User: The target is a PadR family transcriptional regulator from Bacillota.

Target sequence: MTVDKSLLAGSTTMLVLKLLDGQDMYGYQMIEELARRSERAFALKTGTLYPLLHSLEEKELIRSYEKDEGAARPRRYYHLECKGQHLLREKEVEWATFTTAVDRVLKGGVCLGSA

Starting minibinder: SEEALLAAGVPLTPEMNEEYVLDALDVARDFEELARNGGPVSDLEHKLLLVRFMHESAGPAQSEFFERLIRRMQEVIDERR

The predicted pose of the binder on its target:
Amino acid sequence: MTVDKSLLAGSTTMLVLKLLDGQDMYGYQMIEELARRSERAFALKTGTLYPLLHSLEEKELIRSYEKDEGAARPRRYYHLECKGQHLLREKEVEWATFTTAVDRVLKGGVCLGSA
Amino acid sequence: SEEALLAAGVPLTPEMNEEYVLDALDVARDFEELARNGGPVSDLEHKLLLVRFMHESAGPAQSEFFERLIRRMQEVIDERR
Repeated sequence: MTVDKSLLAGSTTMLVLKLLDGQDMYGYQMIEELARRSERAFALKTGTLYPLLHSLEEKELIRSYEKDEGAARPRRYYHLECKGQHLLREKEVEWATFTTAVDRVLKGGVCLGSA
Repeated sequence: SEEALLAAGVPLTPEMNEEYVLDALDVARDFEELARNGGPVSDLEHKLLLVRFMHESAGPAQSEFFERLIRRMQEVIDERR
């Protein structure tokens, strides 16, 4: 079962920036790693990813470069810039606040455990 | 539905269209290696899903390419079950 796409769309920027946090990747690599880390709960479409990467680069949150090793064609790698790292941290805080609030509402209606 | 209409109306650039085909070829290579090495069927099914997404995003001129690739990948998966 996949996650509703409207929820994924609201998280996609944060997730893409997170994939690049500490490691440069190319587009297909990002899709595979997201699927791996989420145990396939997320099925990110390339038709969503490439326009987003273009937008993030226009905003100077990431930059791209070509790397010509280990493949038949050059691959375009993406690197998280300092501005993008700042946005990622903000997004992570917002997400933590949101999920905590949602969890309190959901748990408040159900007794989950025995003590 | 309005979000779906807007997403369907996003312009397809020649650069994006080329990337979808090139990515599909990379996925196909990885799929073949995974299948040859006896990799899990669930991983093969994931590779097929990626190609289906690329097909959805690519222009109609590439439809035959994607349809042939998807058919072949599905046949390999079916033989493993």

Advisor: All structures and binding effects here are model predictions, and none is an experimental finding.

User: The binder's Met16 rests on target Pro51, Leu22 rests on target Arg73, and Asp23 hydrogen-bonds to target Tyr50. Would swapping methionine 16 to leucine, leucine 22 to tyrosine and aspartate 23 to glutamine hurt binding?

Advisor: No, the prediction shows no real effect, so the parent sequence stays. Leu16 adds target Tyr50, Tyr22 reaches target Arg76 and the Pro74 backbone, and Gln23 keeps the hydrogen bond. Lost contacts at binder Glu19 and Ser57 may offset these gains.

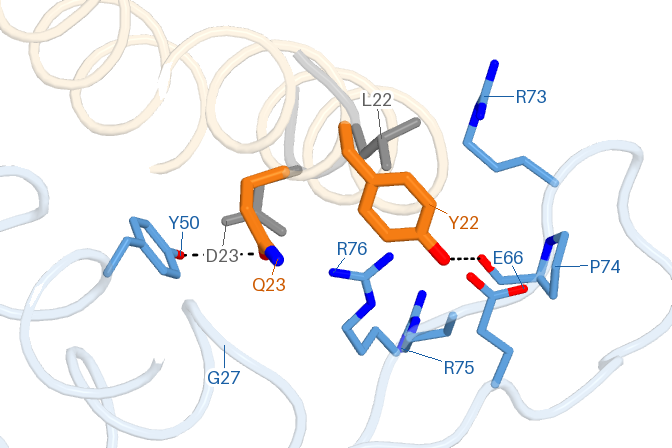
Binder positions 22 and 23 near target Tyr50, Arg73 and Arg76, with old side chains gray, new ones orange and target residues blue. These views use one predicted model apiece and draw its polar contacts as dashes; the text follows the consensus of the predictions, so the two can differ.

User: Tell me whether tyrosine 20 to asparagine, aspartate 26 to lysine, valine 27 to phenylalanine and arginine 29 to glutamine gain or lose affinity. On the target, the old residues respectively meet Thr46, Gly47 and Tyr50; Tyr28, Arg73 and Arg75; Tyr28; and the like-charged Arg75.

Advisor: The mutant loses predicted affinity and has no reliable pose. One plausible cause is that Lys26 puts a positive charge where aspartate paired with both target arginines.

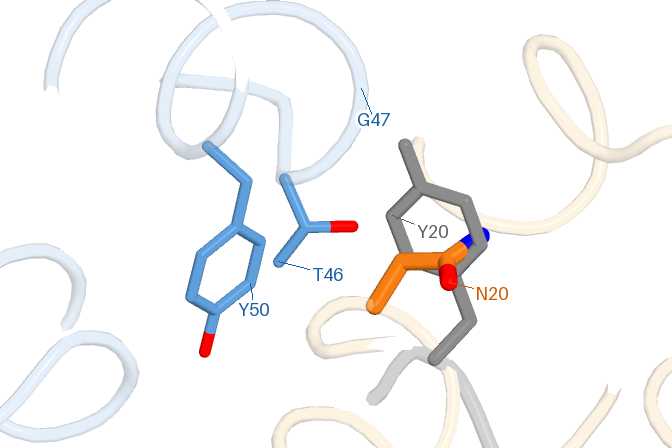
Binder tyrosine 20 to asparagine, overlaid near target Thr46, Gly47 and Tyr50.

User: Binder Leu50 lies against target Tyr28 and Glu32. Would you expect leucine 50 to alanine to help?

Advisor: No, it should hinder engagement, and the model cannot place the binder with confidence. Alanine is probably too short to fill leucine's space.

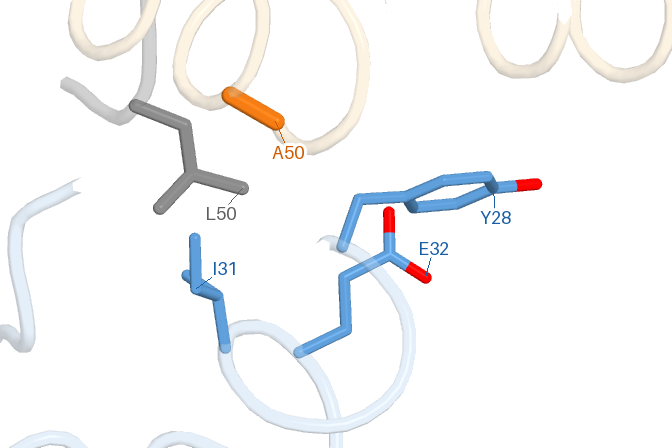
Binder leucine 50 to alanine near target Tyr28, Ile31 and Glu32.

User: Are glutamate 3 to aspartate, leucine 22 to isoleucine, aspartate 26 to serine and aspartate 30 to alanine an improvement or a regression? Glu3 grazes target Ala9, Leu22 meets target Arg73, Asp26 pairs with target Arg73 and Arg75, and Asp30 hydrogen-bonds to target Tyr28.

Advisor: A predicted regression, with no dependable pose. Serine cannot make the salt bridges, nor alanine the hydrogen bond, so either may contribute.

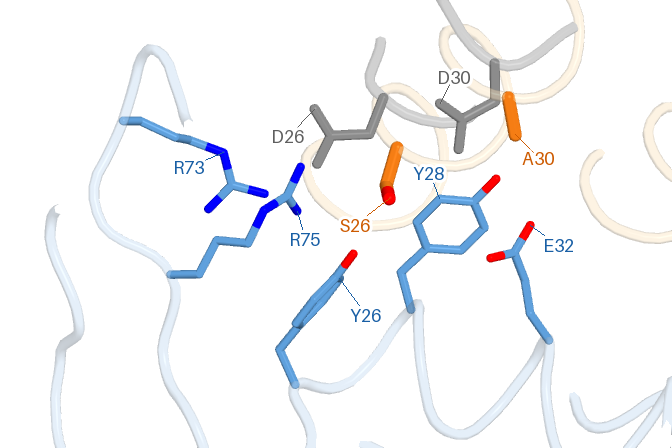
Binder aspartate 26 to serine and aspartate 30 to alanine, overlaid near target Tyr28, Arg73 and Arg75.

User: Binder Arg29, Asp30, His46 and Phe53 sit by target Arg75, Tyr28, Arg40 and Lys45, respectively. Do arginine 29 to lysine, aspartate 30 to asparagine, histidine 46 to asparagine and phenylalanine 53 to leucine leave affinity intact?

Advisor: No, predicted affinity drops and the pose is uncertain. Removing two rings may cost packing surface.

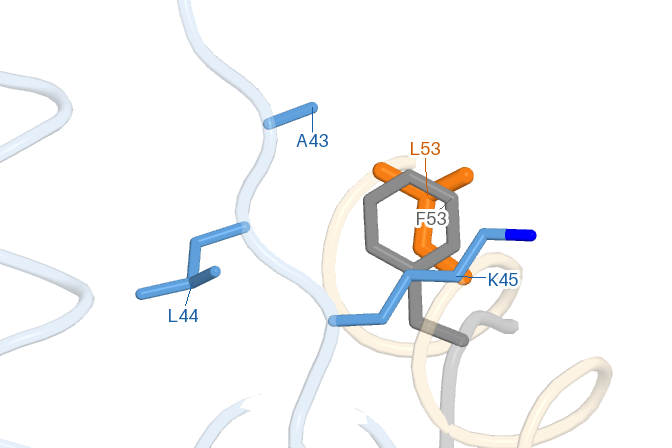
Binder phenylalanine 53 to leucine, overlaid near target Ala43, Leu44 and Lys45.

User: Would glutamate 19 to arginine, aspartate 26 to glutamate, aspartate 30 to glutamine and leucine 49 to tryptophan hurt? Glu19 lies on target Tyr50, the aspartates hold target Arg73, Arg75 and Tyr28, and Leu49 has no lasting contact.

Advisor: Yes, they are predicted to hurt, leaving no convincing pose. Arg19 adds positive charge near the target's arginines, and longer side chains at 26 and 30 may fit poorly.

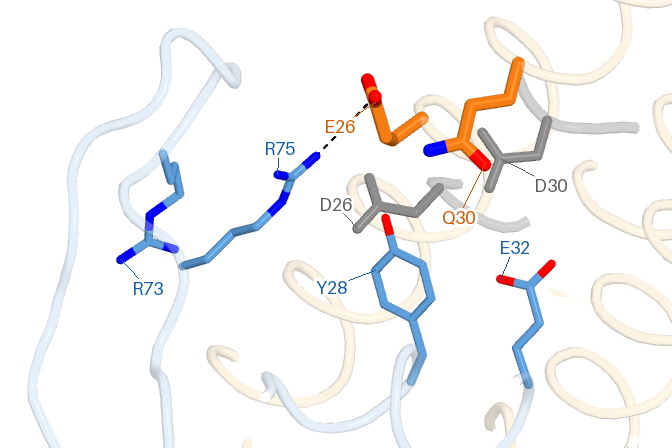
Binder aspartate 26 to glutamate and aspartate 30 to glutamine near target Tyr28, Arg73 and Arg75.

User: Binder Asp23 and Asp30 hydrogen-bond to target Tyr50 and Tyr28, and Glu56 pairs with target Lys45. Do aspartate 23 to alanine, aspartate 30 to glutamate and glutamate 56 to aspartate gain or lose affinity?

Advisor: They lose it in the prediction, and placement is unclear. Ala23 cannot make the bond to target Tyr50, while the other swaps keep their charge but change its reach.

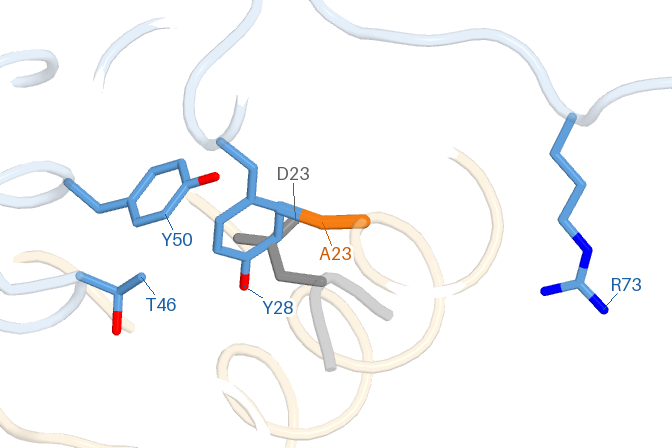
Binder aspartate 23 to alanine near target Tyr28 and Tyr50.

User: Would you expect histidine 46 to phenylalanine, methionine 54 to leucine and glutamate 56 to tyrosine to help? The originals contact target Arg40, Thr46 and Lys45, respectively.

Advisor: No, they should hinder engagement, and no trustworthy pose emerges. Losing the charge pairing with target Lys45 is one possible reason.

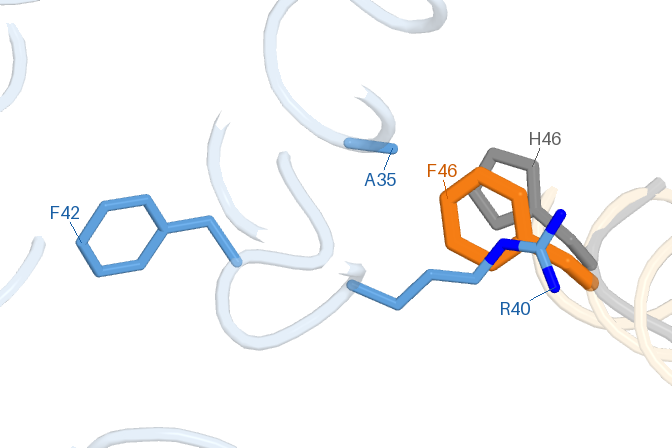
Binder histidine 46 to phenylalanine, overlaid near target Ala35, Arg40 and Phe42.

User: Are glutamate 19 to phenylalanine, aspartate 26 to glutamate, leucine 49 to glutamine and glutamate 56 to leucine an improvement or a regression? Glu19 meets target Tyr50, Asp26 and Glu56 make their salt bridges, and Leu49 has no regular partner.

Advisor: A computed regression, without a settled pose. Removing two acids probably suits this positively charged target surface poorly.

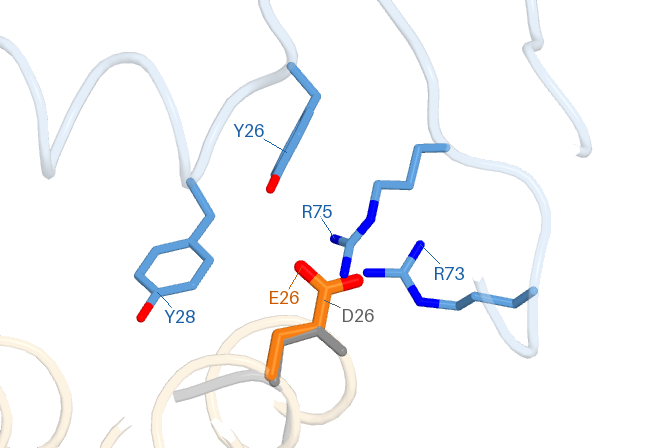
Binder aspartate 26 to glutamate, overlaid near target Tyr28, Arg73 and Arg75.

User: Do aspartate 26 to threonine, aspartate 30 to serine, serine 42 to glycine and glutamate 56 to aspartate leave affinity intact? The acids engage target Arg73, Arg75, Tyr28 and Lys45, while Ser42 brushes target Arg40.

Advisor: No, modelled affinity drops and the pose is doubtful. Thr26 cannot form salt bridges, and glycine may loosen the binder's third helix.

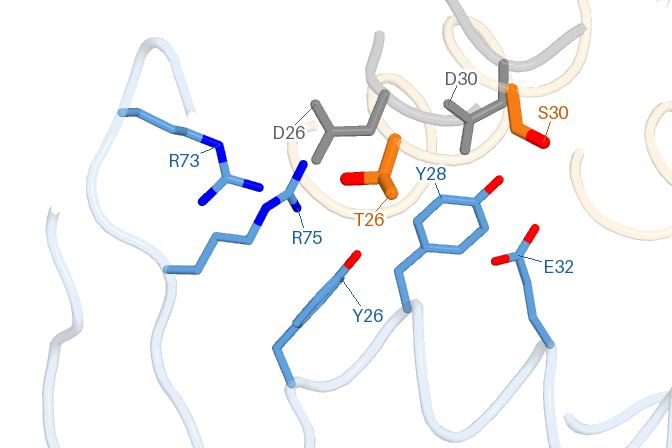
Binder aspartate 26 to threonine and aspartate 30 to serine, overlaid near target Tyr28, Arg73 and Arg75.

User: Binder Val27 presses against target Tyr28. Would valine 27 to alanine hurt?

Advisor: No, it should actually help a great deal, and this mutant becomes the parent sequence. Ala27 still touches target Tyr28, though binder Leu50 no longer does. Binder Glu19 gains a salt bridge to target Arg75, which Leu22 also reaches. The smaller, helix-friendly side chain probably lets the second helix settle better against the target.

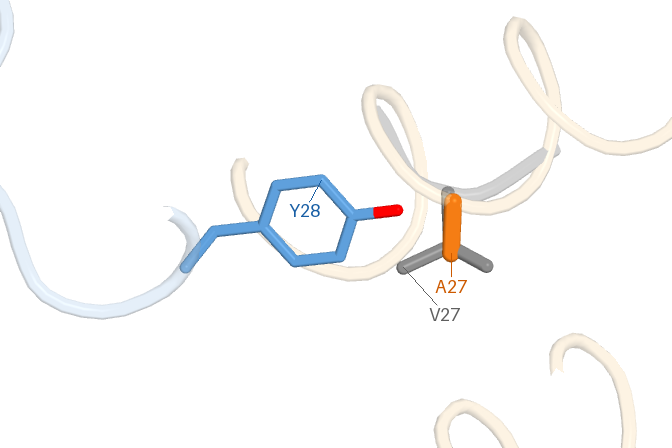
Binder valine 27 to alanine beside target Tyr28.

User: Tell me whether leucine 5 to arginine, tyrosine 20 to glutamate and histidine 46 to tryptophan gain or lose affinity. Leu5 has no stable contact, Tyr20 covers target Thr46 and Tyr50, and His46 meets target Arg40.

Advisor: They gain predicted affinity, and all three enter the parent sequence. Trp46 spreads across target Ala35, Arg40 and Ala43, Glu20 only skims its old partners, and Arg5 makes no lasting contact. Binder Ser57 gains a hydrogen bond to target Thr46. The broad ring may contribute, but this mutant cannot separate the swaps.

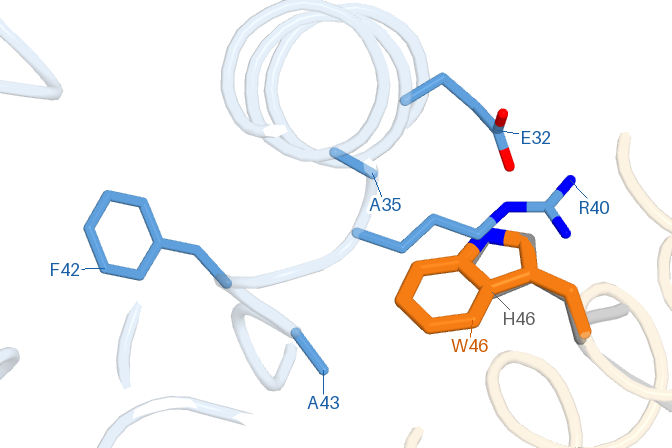
Binder histidine 46 to tryptophan near target Ala35, Arg40 and Ala43.

User: Would you expect alanine 27 to valine, tryptophan 46 to histidine, serine 63 to arginine and phenylalanine 66 to tyrosine to help? Ala27 touches target Tyr28, Trp46 covers the target's Arg40 patch, and the others lack steady contacts.

Advisor: No, they should hinder engagement severely, with no credible pose. Restoring valine, already disfavored at 27, and shrinking the ring at 46 are the likely causes.

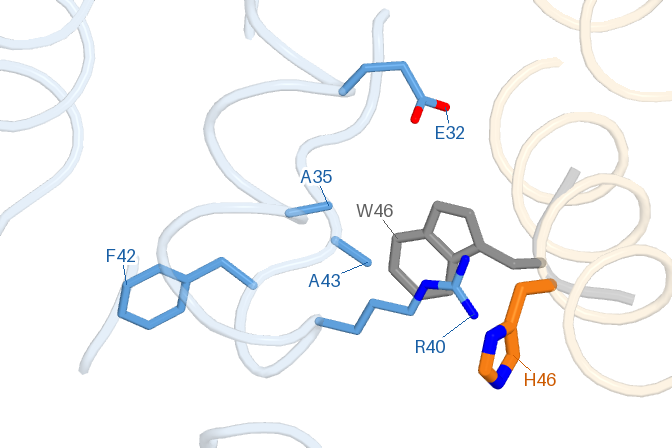
Binder tryptophan 46 to histidine, overlaid near target Ala35, Arg40 and Ala43.

User: Binder Leu22 and Asp26 engage target Arg73 and Arg75, Asp26 also contacts target Tyr26 and Tyr28, and Lys47 bonds to target Tyr28 and Glu32. Are leucine 22 to glutamate, aspartate 26 to tyrosine and lysine 47 to asparagine an improvement or a regression?

Advisor: A large predicted regression, with the pose unresolved. Neutral residues at 26 and 47 cannot keep their salt bridges, which may explain it.

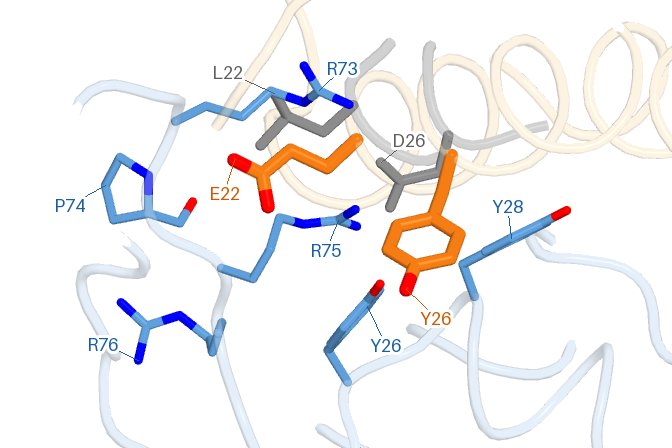
Binder aspartate 26 to tyrosine and leucine 22 to glutamate, overlaid near target Tyr28, Arg73 and Arg75.

User: Binder Trp46 spans target Ala35, Arg40 and Ala43. Does tryptophan 46 to tyrosine leave affinity intact?

Advisor: No, predicted affinity falls sharply. Tyr46 keeps target Arg40 but loses both alanines. This lone swap suggests the patch needs tryptophan's double ring, and that a single ring covers too little.

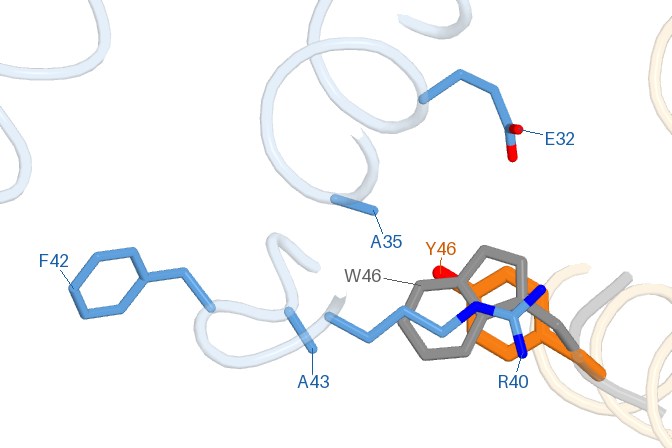
Binder tryptophan 46 to tyrosine near target Ala35, Arg40 and Ala43.

User: Would glutamate 19 to valine, arginine 29 to lysine, aspartate 43 to asparagine and tryptophan 46 to threonine hurt? Glu19 and Asp43 pair with target Arg75 and Arg40, Arg29 sits near target Arg73, and Trp46 covers its patch.

Advisor: Yes, they are predicted to hurt badly, and the binder has no clear placement. Losing two charge pairs and the large ring probably adds up.

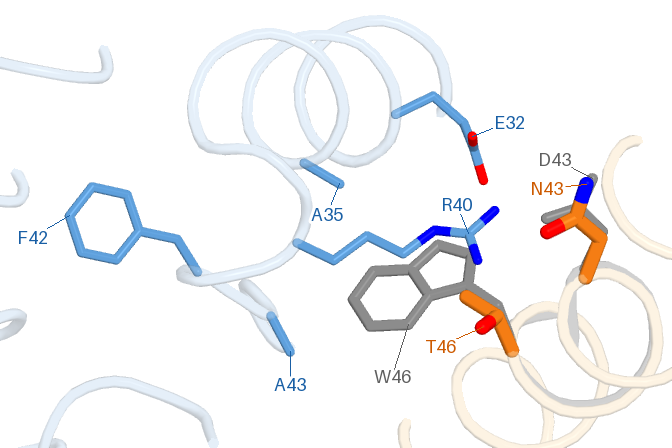
Binder tryptophan 46 to threonine and aspartate 43 to asparagine, overlaid near target Ala35, Arg40 and Ala43.

User: Do glutamate 20 to lysine, alanine 27 to leucine, leucine 50 to isoleucine and serine 57 to aspartate gain or lose affinity? On the target, Glu20 grazes Thr46 and Tyr50, Ala27 meets Tyr28, Leu50 meets Ile31, and Ser57 bonds to Thr46.

Advisor: They lose much of the predicted affinity. Each new residue keeps the old partners, and Ile50 adds target Glu32, but the pose shifts. Binder Glu19 leaves target Tyr50, and Leu22 leaves target Arg75. Bulk at 27 may be displacing the helix.

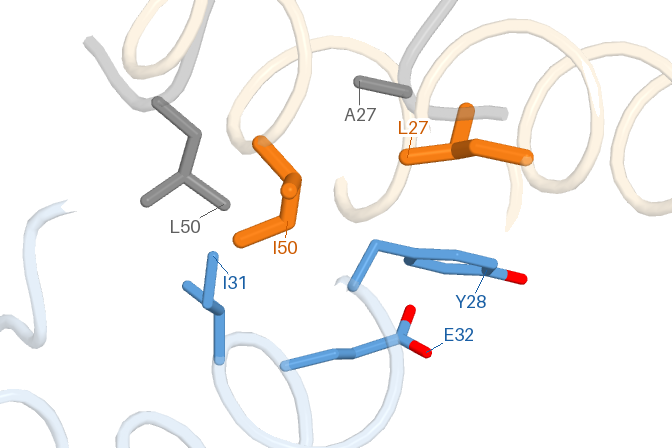
Binder leucine 50 to isoleucine and alanine 27 to leucine near target Tyr28, Ile31 and Glu32.

User: Would you expect asparagine 17 to alanine, glutamate 18 to arginine, leucine 25 to tyrosine and isoleucine 77 to valine to help? Only Leu25 has even a faint contact, with target Arg73.

Advisor: Yes, they should help, and all four join the parent sequence. Arg18 just brushes target Glu66, and the others make no persistent contact. Binder Glu15 gains a salt bridge to target Arg76, and Glu19 bonds to that arginine's backbone. The swapped residues' own contacts do not explain the gain.

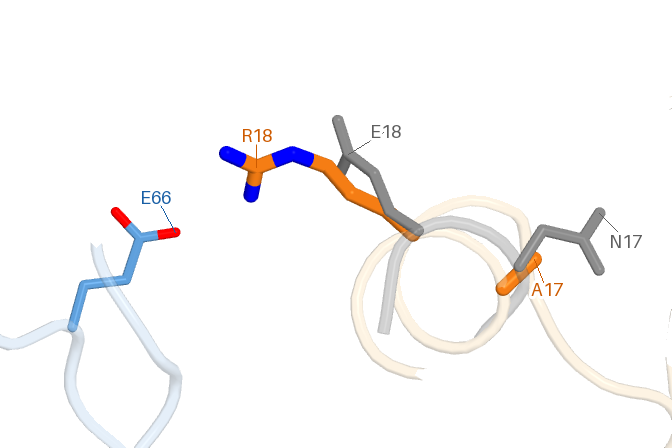
Binder glutamate 18 to arginine and asparagine 17 to alanine, with target Glu66.

User: Which design is best overall?

Advisor: That last mutant, which has a confidently modelled interface and is predicted to bind far better than the start.

Final sequence: SEEARLAAGVPLTPEMAREEVLDAYDAARDFEELARNGGPVSDLEWKLLLVRFMHESAGPAQSEFFERLIRRMQEVVDERR

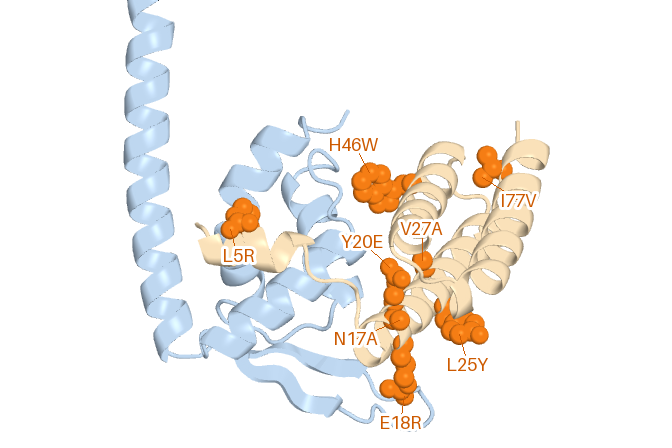
The final complex, with the target pale blue, the binder pale orange and changed side chains as orange spheres.

User: What does this target want from a binder?

Advisor: The predictions favor a small alanine at binder position 27 against target Tyr28, tryptophan at 46 across target Ala35, Arg40 and Ala43, and leucine at 50, which ends up on target Ile31. Single swaps support each choice.

They also favor matched charges, though that evidence comes from combined swaps and modelled contacts. Binder Glu19, Asp23 and Asp26 surround target Arg75, while Glu15, Asp43 and Glu56 pair with target Arg76, Arg40 and Lys45. Binder Lys47 pairs with target Glu32. Binder Asp23 hydrogen-bonds to target Tyr50, and Asp30 to target Tyr28. Binder Met16, Phe53 and Met54 add nonpolar packing.

The changes to avoid, on these predictions, are bulk at 27, smaller side chains at 46 or 50, and removing the acids that face the target's arginines and lysine.